A Nanobody Against a Winged Helix-Turn-Helix Domain

A histidine, able both to stack against rings and to form hydrogen bonds, sat on a strand in the target site, with helices and loops nearby. The target was a winged helix-turn-helix domain-containing protein from Betaproteobacteria, and the binder was a nanobody. All structures and binding outcomes here were predicted by computer, and none was measured.

Target sequence: MKARTLVTQRLYFGLKAIDLRAATGRVLSRVVGLPPERARVSARHLRQDFGVDTVQGNTLVEQLVAEGLLEPPGELQADYGVTERFVEYASARVVEPLPRERARQLLVHACELATRVNGQWTHNPLEIEAVAPFGCYMSRDRQLAELPLGIVVRPRARRARWGRAQTKSDGAREIRAQFRELSSFIHVRMVNDTRRLPRPFAVAFHADSPALVASPSSHPA

Starting nanobody: QVKLQESGGGLVQPGGSLRLSCASSVPVYTLYFMGWYRQAPGKQRELVAGINTLLITRYADSVKGRFTISRDDAKNTVFLQMNSLTTEDTAVYYCNAREYIGSTLYNYWGQGTQVTVSS

Predicted complex (target, then binder):
């Protein structure tokens, strides 16, 4: 499982990434060695560990519950449950934001990988139809928190004539793993149809439509 | 719907330079392709220069070394710097952009800008 990544210049729940990680770490230290059902913290301890007053604390706790970092109190519980998602934030990597130029360089590597998969991985029953960034890539921000990539796969028209063919499930797993290895900024969404991608998205690679090939057949209308 | 606005055409002497601009209504880094085509009277439209979303470029053989395409993401604009112009470069220059909507690749064209190279 990839560790969660936070960027230094972005606020999360009103805190800088470093402060969020430190505060969540302080909360976790209160429940060290406890089983999950007893890993609970009071609103007062949460306010202490995050360094906020009662008003700020009420807002913070509501946000943490809404985002799945805390389990709200039950009928017989006064305290908040610490979740696996909370632990993700406490152990997150804190990094400098990703400039769009570096995102473009990562996209170059992703498109090169797609070309290699299509041309050289003939044992894989899948090929890549498109590489399509989405999410924050589509914003006008100059600095990105991540590079979410849609990887659109399809059945390969020709398979290898030697060696054992993979299943489609194993082929998809292999492709996903290779894109994940390119960078910790990359978050892969693998689909078999572009209609299943989050909208909006841009297309950086398409197997059937190289951007630099041949003029359109007609002049402007 | 992508809208394209060209500028920078005009009259220039042989050996001169011009810079064409094409402003896009959408962020240019979301477009699959942007490029410049030209059409001289009595001739077919031809690709002059293209740039894809990854800044990979292509040039017609007749303009290599003289023309440079570039993209400015902050201005949402693609430029064509044309140097060492000759009378054979006289044409209407059209900006083209290509966008995927779903699985379909759509073309968008500017209105064109006249470039005239004459003594």
């Amino acid at each position: 499982m990839k560790a969660r990544t936070l960027v230094t210049q972005r606020l999360y729940f009103g805190l800088k990434a470093i402060d969020l990680r430190a505060a969540t770490g302080r909360v976790l230290s209160r429940v060290v060695g406890l089983p999950p059902e007893r890993a609970r913290v009071s609103a007062r301890h949460l306010r202490q560990d995050f360094g906020v007053d009662t008003v700020q604390g009420n807002t913070l706790v509501e946000q943490l519950v809404a985002e799945g970092l805390l389990e709200p109190p039950g009928e017989l519980q006064a305290d908040y449950g610490v979740t696996e998602r909370f632990v993700e934030y406490a152990s997150a990597r804190v990094v400098e934001p990703l400039p769009r130029e570096r995102a473009r360089q990562l996209l170059v590597h992703a498109c090169e990988l797609a070309t290699r998969v299509n041309g050289q991985w003939t044992h894989n029953p899948l090929e890549i139809e498109a590489v399509a960034p989405f999410g924050c890539y589509m914003s006008r921000d100059r600095q990105l928190a991540e590079l979410p990539l849609g990887i659109v796969v399809r059945p390969r028209a020709r398979r290898a004539r030697w060696g054992r063919a993979q299943t489609k499930s194993d082929g998809a797993r292999e492709i996903r793993a290779q894109f994940r290895e390119l960078s910790s900024f990359i978050h892969v969404r693998m689909v078999n149809d572009t209609r299943r991608l989050p909208r909006p998205f841009a297309v950086a690679f398409h197997a059937d439509s190289p951007a630099l090939v041949a003029s359109p057949s007609s002049h402007p209308a | 719907q992508v809208k394209l606005q060209e500028s920078g055409g005009g009259l220039v002497q042989p050996g001169g330079s011009l810079r064409l601009s094409c402003a896009s209504s959408v962020p240019v880094y979301t477009l699959y392709f942007m490029g410049w085509y030209r059409q001289a009277p009595g001739k077919q439209r031809e690709l002059v220069a293209g740039i894809n979303t990854l800044l990979i470029t292509r040039y017609a053989d007749s303009v290599k070394g003289r023309f440079t395409i570039s993209r400015d993401d902050a201005k949402n604009t693609v430029f064509l710097q044309m140097n060492s112009l000759t009378t054979e470069d006289t044409a209407v220059y059209y900006c083209n952009a290509r966008e995927y909507i779903g699985s379909t690749l759509y073309n968008y064209w500017g209105q064109g800008t006249q470039v005239t190279v004459s003594s």

Residues are numbered sequentially along each chain, without an antibody scheme. Each design was built from and compared with the parent sequence, the best found up to that point. Every swap was in the binder.

The first design was Thr53Val + Leu54Pro, in CDR2. Thr53 had rested on target Ala204, while Leu54 had touched Leu107, Val108 and Cys111 and made a backbone hydrogen bond to Arg104. The pair ranked higher and became the parent sequence. Val53 added target Ala202, and Pro54 traded Cys111 for Ala204 while keeping the hydrogen bond. Valine probably suited these nonpolar neighbors and proline may have stiffened the loop, but neither was tested alone.

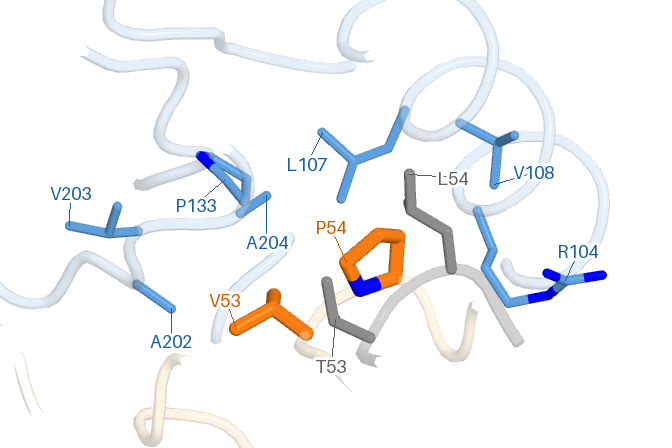
Thr53Val + Leu54Pro near target Arg104, Leu107, Val108, Ala202 and Ala204, with old side chains gray, new ones orange and target residues blue. Only one of the repeated predictions is pictured each time, with dashes for its possible hydrogen bonds; the text follows the consensus of the predictions, so the two can differ.

Next came Tyr29Phe + Asn107Asp. In the new parent sequence, Tyr29 of CDR1 lay against target Met138, and Asn107 of CDR3 had no stable partner. Computed binding was essentially unchanged, so neither swap was kept. Phe29 still met Met138 and Asp107 remained unengaged, suggesting that the tyrosine hydroxyl contributed little.

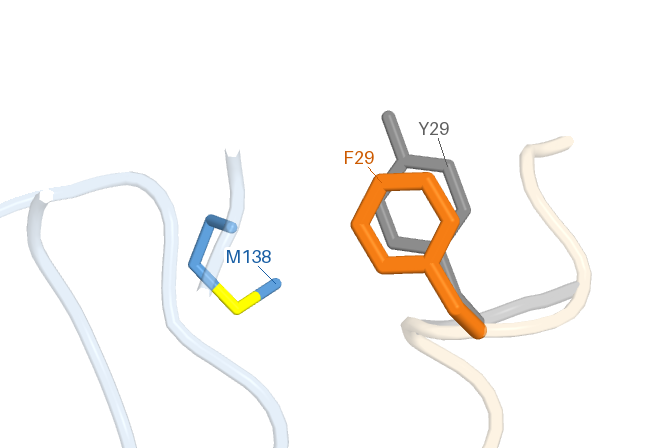
Tyr29Phe beside target Met138.

Tyr100Asn replaced a CDR3 ring that had packed against target Val203 and His206, the strand histidine, and hydrogen-bonded to His206 and Ser209. This design ranked far lower, and no reliable complex was predicted. Asparagine can form hydrogen bonds, but presumably lacked the reach and broad face of tyrosine.

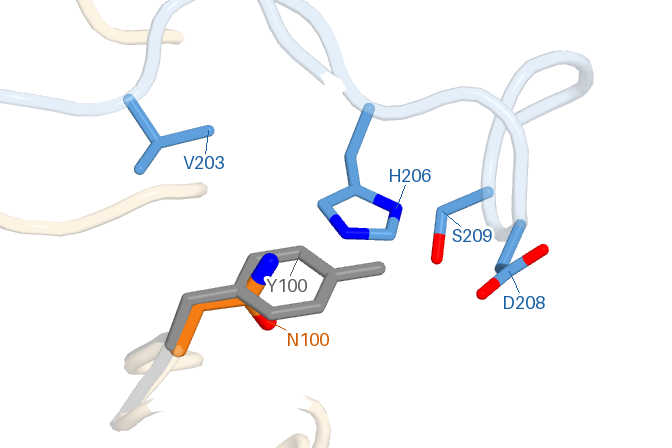
Tyr100Asn overlaid on the earlier pose, near target Val203, His206 and Ser209.

Tyr29Phe + Pro54Gln altered both the Met138 contact and the proline lying against target Leu107, Val108 and Ala204. Computed binding went down sharply, leaving no trustworthy pose. Since Phe29 had been tolerated earlier, suspicion fell on the flexible, polar glutamine in a nonpolar patch, although it was not isolated.

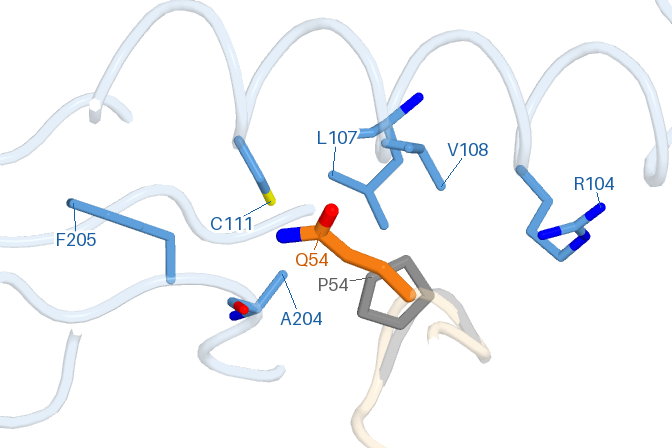
Pro54Gln overlaid on the earlier pose, near target Arg104, Leu107, Val108 and Ala204.

In Leu55Glu + Arg58Lys, the outgoing leucine had leaned on target Arg104, and the arginine had packed on Leu212 and hydrogen-bonded to its backbone. The design underperformed in silico. Glu55 formed a salt bridge with Arg104, but Pro54 lost its hydrogen bond to that residue, and Lys58 merely grazed Val213. The new charge pair apparently did not repay those losses.

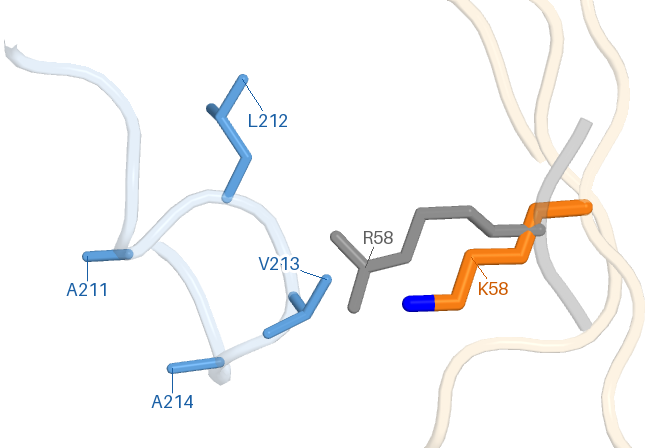
Arg58Lys near target Ala211, Leu212, Val213 and Ala214.

Tyr29Leu changed only the binder residue resting on target Met138. It was computed to be favorable and joined the parent sequence. Leu29 had the same partner, so the contacts did not explain the gain, though an aliphatic chain may have fitted the methionine better than a flat ring.

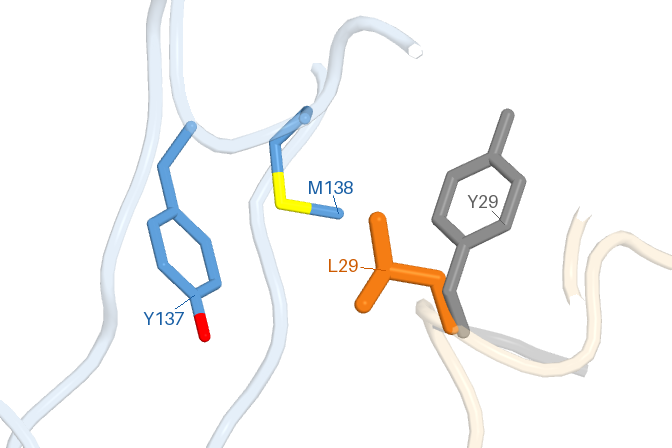
Tyr29Leu beside target Tyr137 and Met138.

Ile51Leu concerned a CDR2 residue with no consistent target contact. The swap was computed to be strongly unfavorable, and the binder could not be placed with confidence. This position usually faces a nanobody's core, so moving the side-chain branch may have disturbed the support for CDR2.

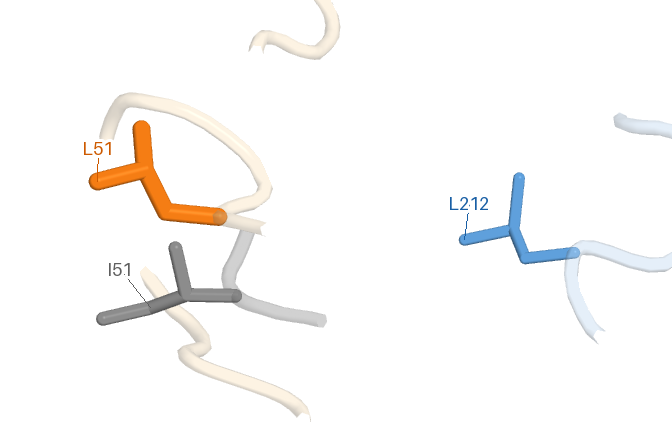
Ile51Leu with target Leu212.

Tyr32Asn + Tyr100His replaced both tyrosines flanking target His206. Tyr32, in CDR1, had covered Val203, Phe205, His206 and Ser209 and hydrogen-bonded to the Ser209 backbone, while Tyr100 had touched Val203, His206 and Ser209. The design ranked much lower. Asn32 retained only Val203 and His100 only His206, and their predecessors' hydrogen bonds were gone. The smaller side chains probably left the strand poorly covered.

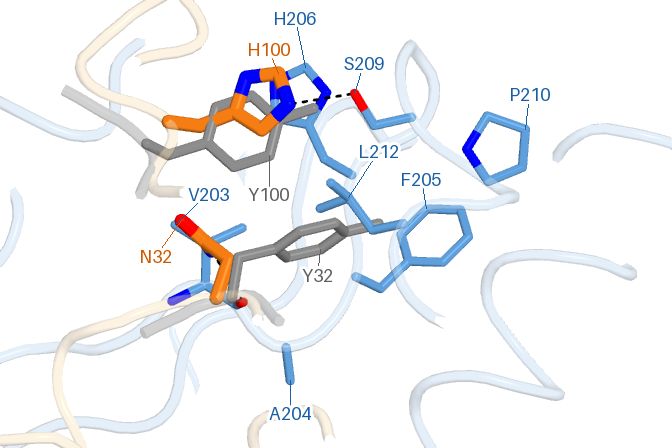
Tyr32Asn + Tyr100His near target Val203, Phe205, His206 and Ser209.

Tyr100Ser put a short side chain in place of the ring against target Val203 and His206. Computed binding went down steeply, with no dependable pose. As with asparagine, a polar group on a small side chain seemed no substitute for tyrosine.

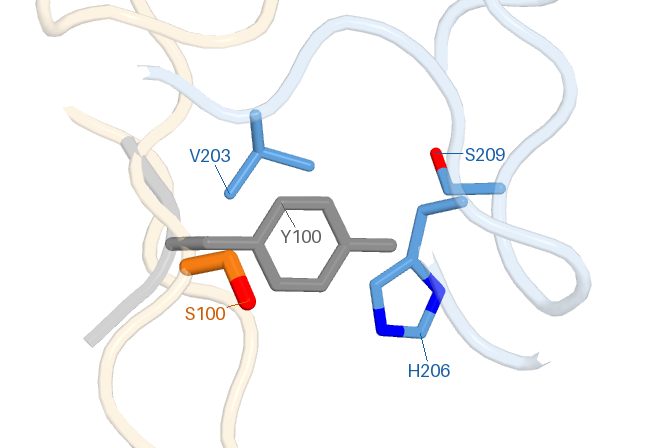
Tyr100Ser near target Val203, His206 and Ser209.

Leu55Pro revisited the leucine lying along target Arg104, and it underperformed badly in silico. Pro55 still touched Arg104, but the hydrogen bond from Pro54 disappeared, as it had in the Glu55 design. Leucine may have helped hold the loop in the shape that bond required.

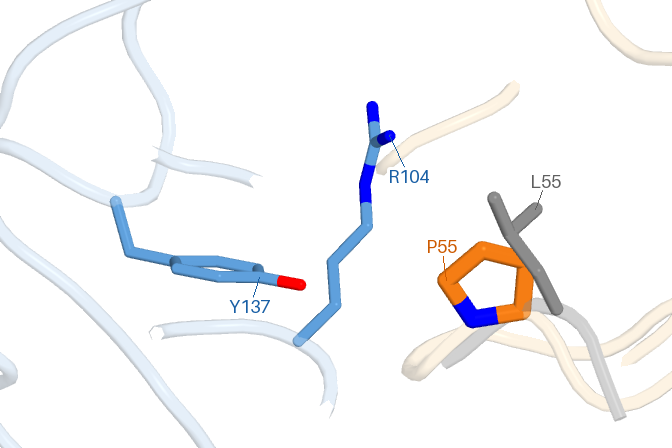
Leu55Pro near target Arg104 and Tyr137.

Leu29Met + Arg58Tyr exchanged the residues packed against target Met138 and Leu212, respectively. This design outperformed the parent sequence in silico and replaced it. Both new residues kept those partners, and binder Ser103 gained a hydrogen bond to target Glu129. A pliable methionine and an aromatic ring plausibly suited their hydrophobic neighbors, but the credit could not be divided.

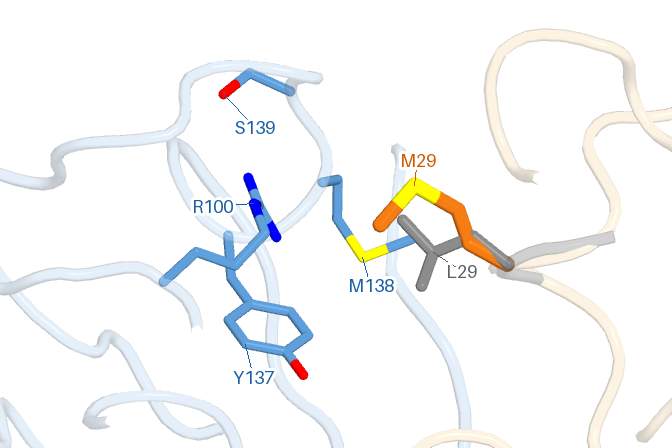
Leu29Met near target Arg100, Tyr137, Met138 and Ser139.

Tyr32Asp + Asn107Gly removed the ring spanning target Val203, Phe205, His206 and Ser209, along with an asparagine that only brushed Pro216. The pair was computed to be highly unfavorable and gave no credible complex. Losing the ring and putting a charge against a largely nonpolar surface was the likelier cause, though glycine could also have loosened CDR3.

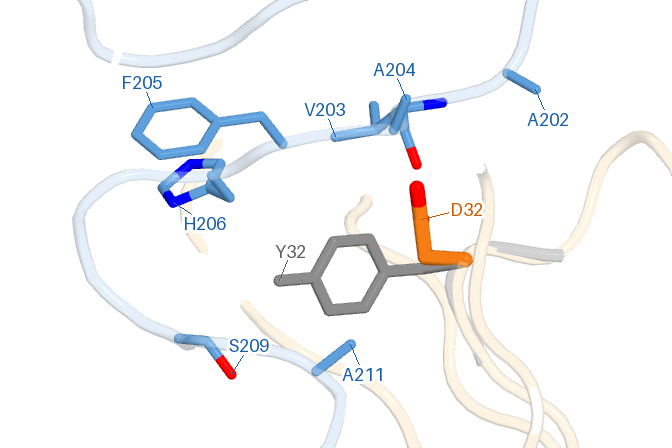
Tyr32Asp overlaid on the earlier pose, near target Val203, Phe205, His206 and Ser209.

Tyr32Phe + Ile51Val removed the hydroxyl that had bonded to the target Ser209 backbone and shortened an isoleucine that now skimmed Leu212. The design ranked about level, and the parent sequence stayed. The pose shifted: Phe32 lost the hydrogen bond but kept the packing and added Ala204, Val53 reached Val203, and Val51 still skimmed Leu212. The ring thus seemed to matter more than its hydroxyl. Valine, unlike leucine, shares isoleucine's beta branch, which may explain why it was tolerated.

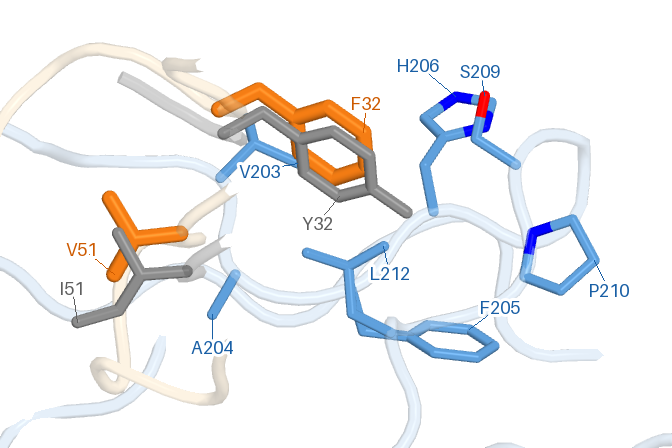
Tyr32Phe + Ile51Val near target Val203, Ala204, Phe205, His206, Ser209 and Leu212.

Tyr100Glu + Tyr108Leu replaced the tyrosine engaging target Val203 and His206 and another with no lasting contact. Computed binding went down by a wide margin. The binder moved, neither new residue found a steady partner, and binder Phe33 and Pro54 lost target Leu212 and Val108, respectively. This fitted the earlier losses at position 100, although Leu108 may have contributed.

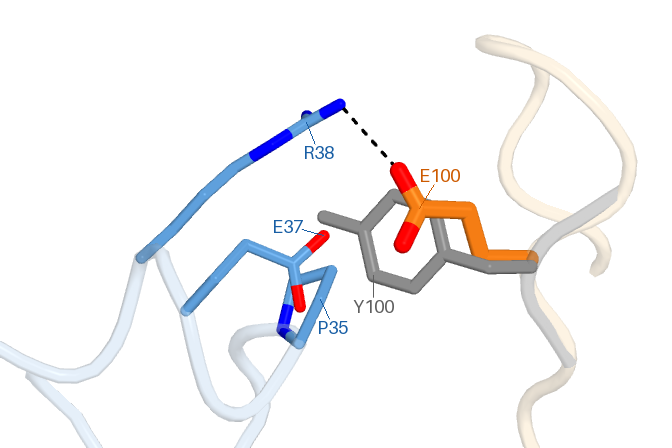
Tyr100Glu with the old binder overlaid on the new pose, near target Pro35, Glu37 and Arg38.

Tyr32Phe + Tyr58Lys changed the ring over target Val203, Phe205, His206 and Ser209 and the ring on Leu212. Computed binding held about steady, and the swaps were not adopted. Phe32 again packed without the hydrogen bond, while Lys58 lay against Leu212 and bonded to its backbone. Position 58 therefore appeared not to require a ring.

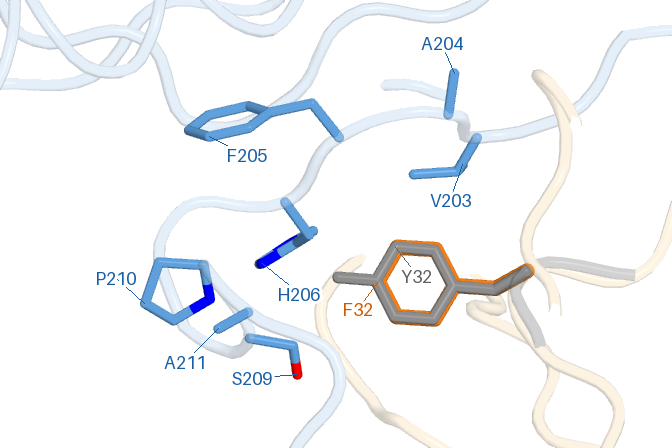
Tyr32Phe near target Val203, Phe205, His206 and Ser209.

Ile56Phe enlarged a CDR2 residue that had touched target Val108. It ranked lower. Phe56 added Val213 and Val53 reached Val203, but the pose shifted and Pro54 lost Val108. The bulkier ring may have pried the loop away from the helix.

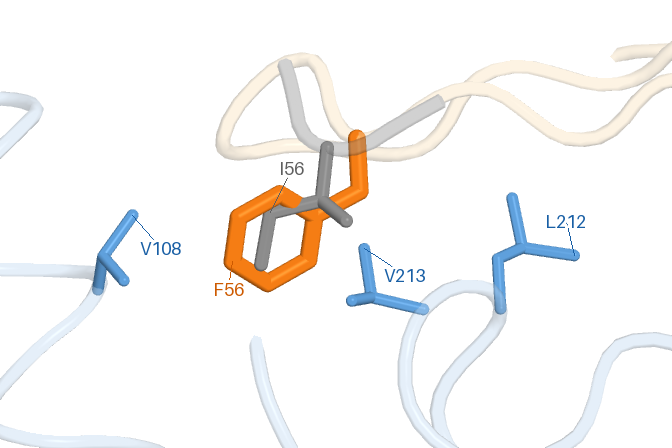
Ile56Phe near target Val108, Leu212 and Val213.

The best design overall was the one produced by Leu29Met + Arg58Tyr. Relative to the start it carried Tyr29Met + Thr53Val + Leu54Pro + Arg58Tyr, and it ranked far higher, with a confidently predicted interface.

Final nanobody: QVKLQESGGGLVQPGGSLRLSCASSVPVMTLYFMGWYRQAPGKQRELVAGINVPLITYYADSVKGRFTISRDDAKNTVFLQMNSLTTEDTAVYYCNAREYIGSTLYNYWGQGTQVTVSS

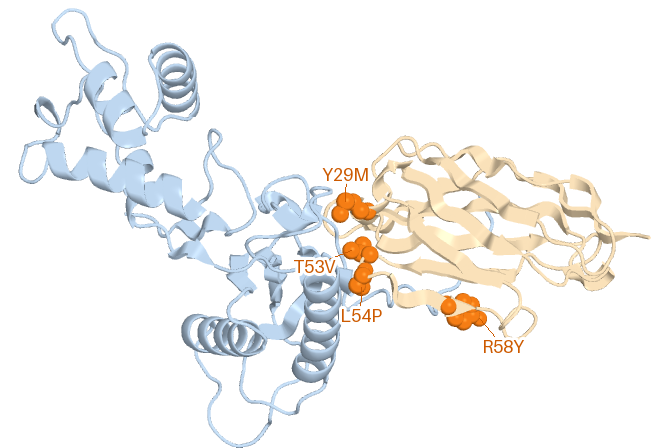
The whole final complex, with the target pale blue, the binder pale orange and side chains that differ from the start as orange spheres.

For this target, the predictions favored aromatic rings at binder positions 32 and 100, against target Val203 and His206. Position 32 accepted tyrosine or phenylalanine, whereas every design lacking Tyr100 ranked far lower. They also favored a compact, nonpolar CDR2, with Val53 on target Ala202 and Ala204, Pro54 on Leu107 and Val108, Leu55 on Arg104 and Ile56 on Val108. Target Met138 was best served by leucine or methionine at binder position 29, while position 58 could meet target Leu212 with tyrosine or a long basic side chain. The predictions argued against small or charged replacements for the rings at 32 and 100, leucine at 51, added bulk at 56, and swaps that cost the backbone hydrogen bond between binder Pro54 and target Arg104.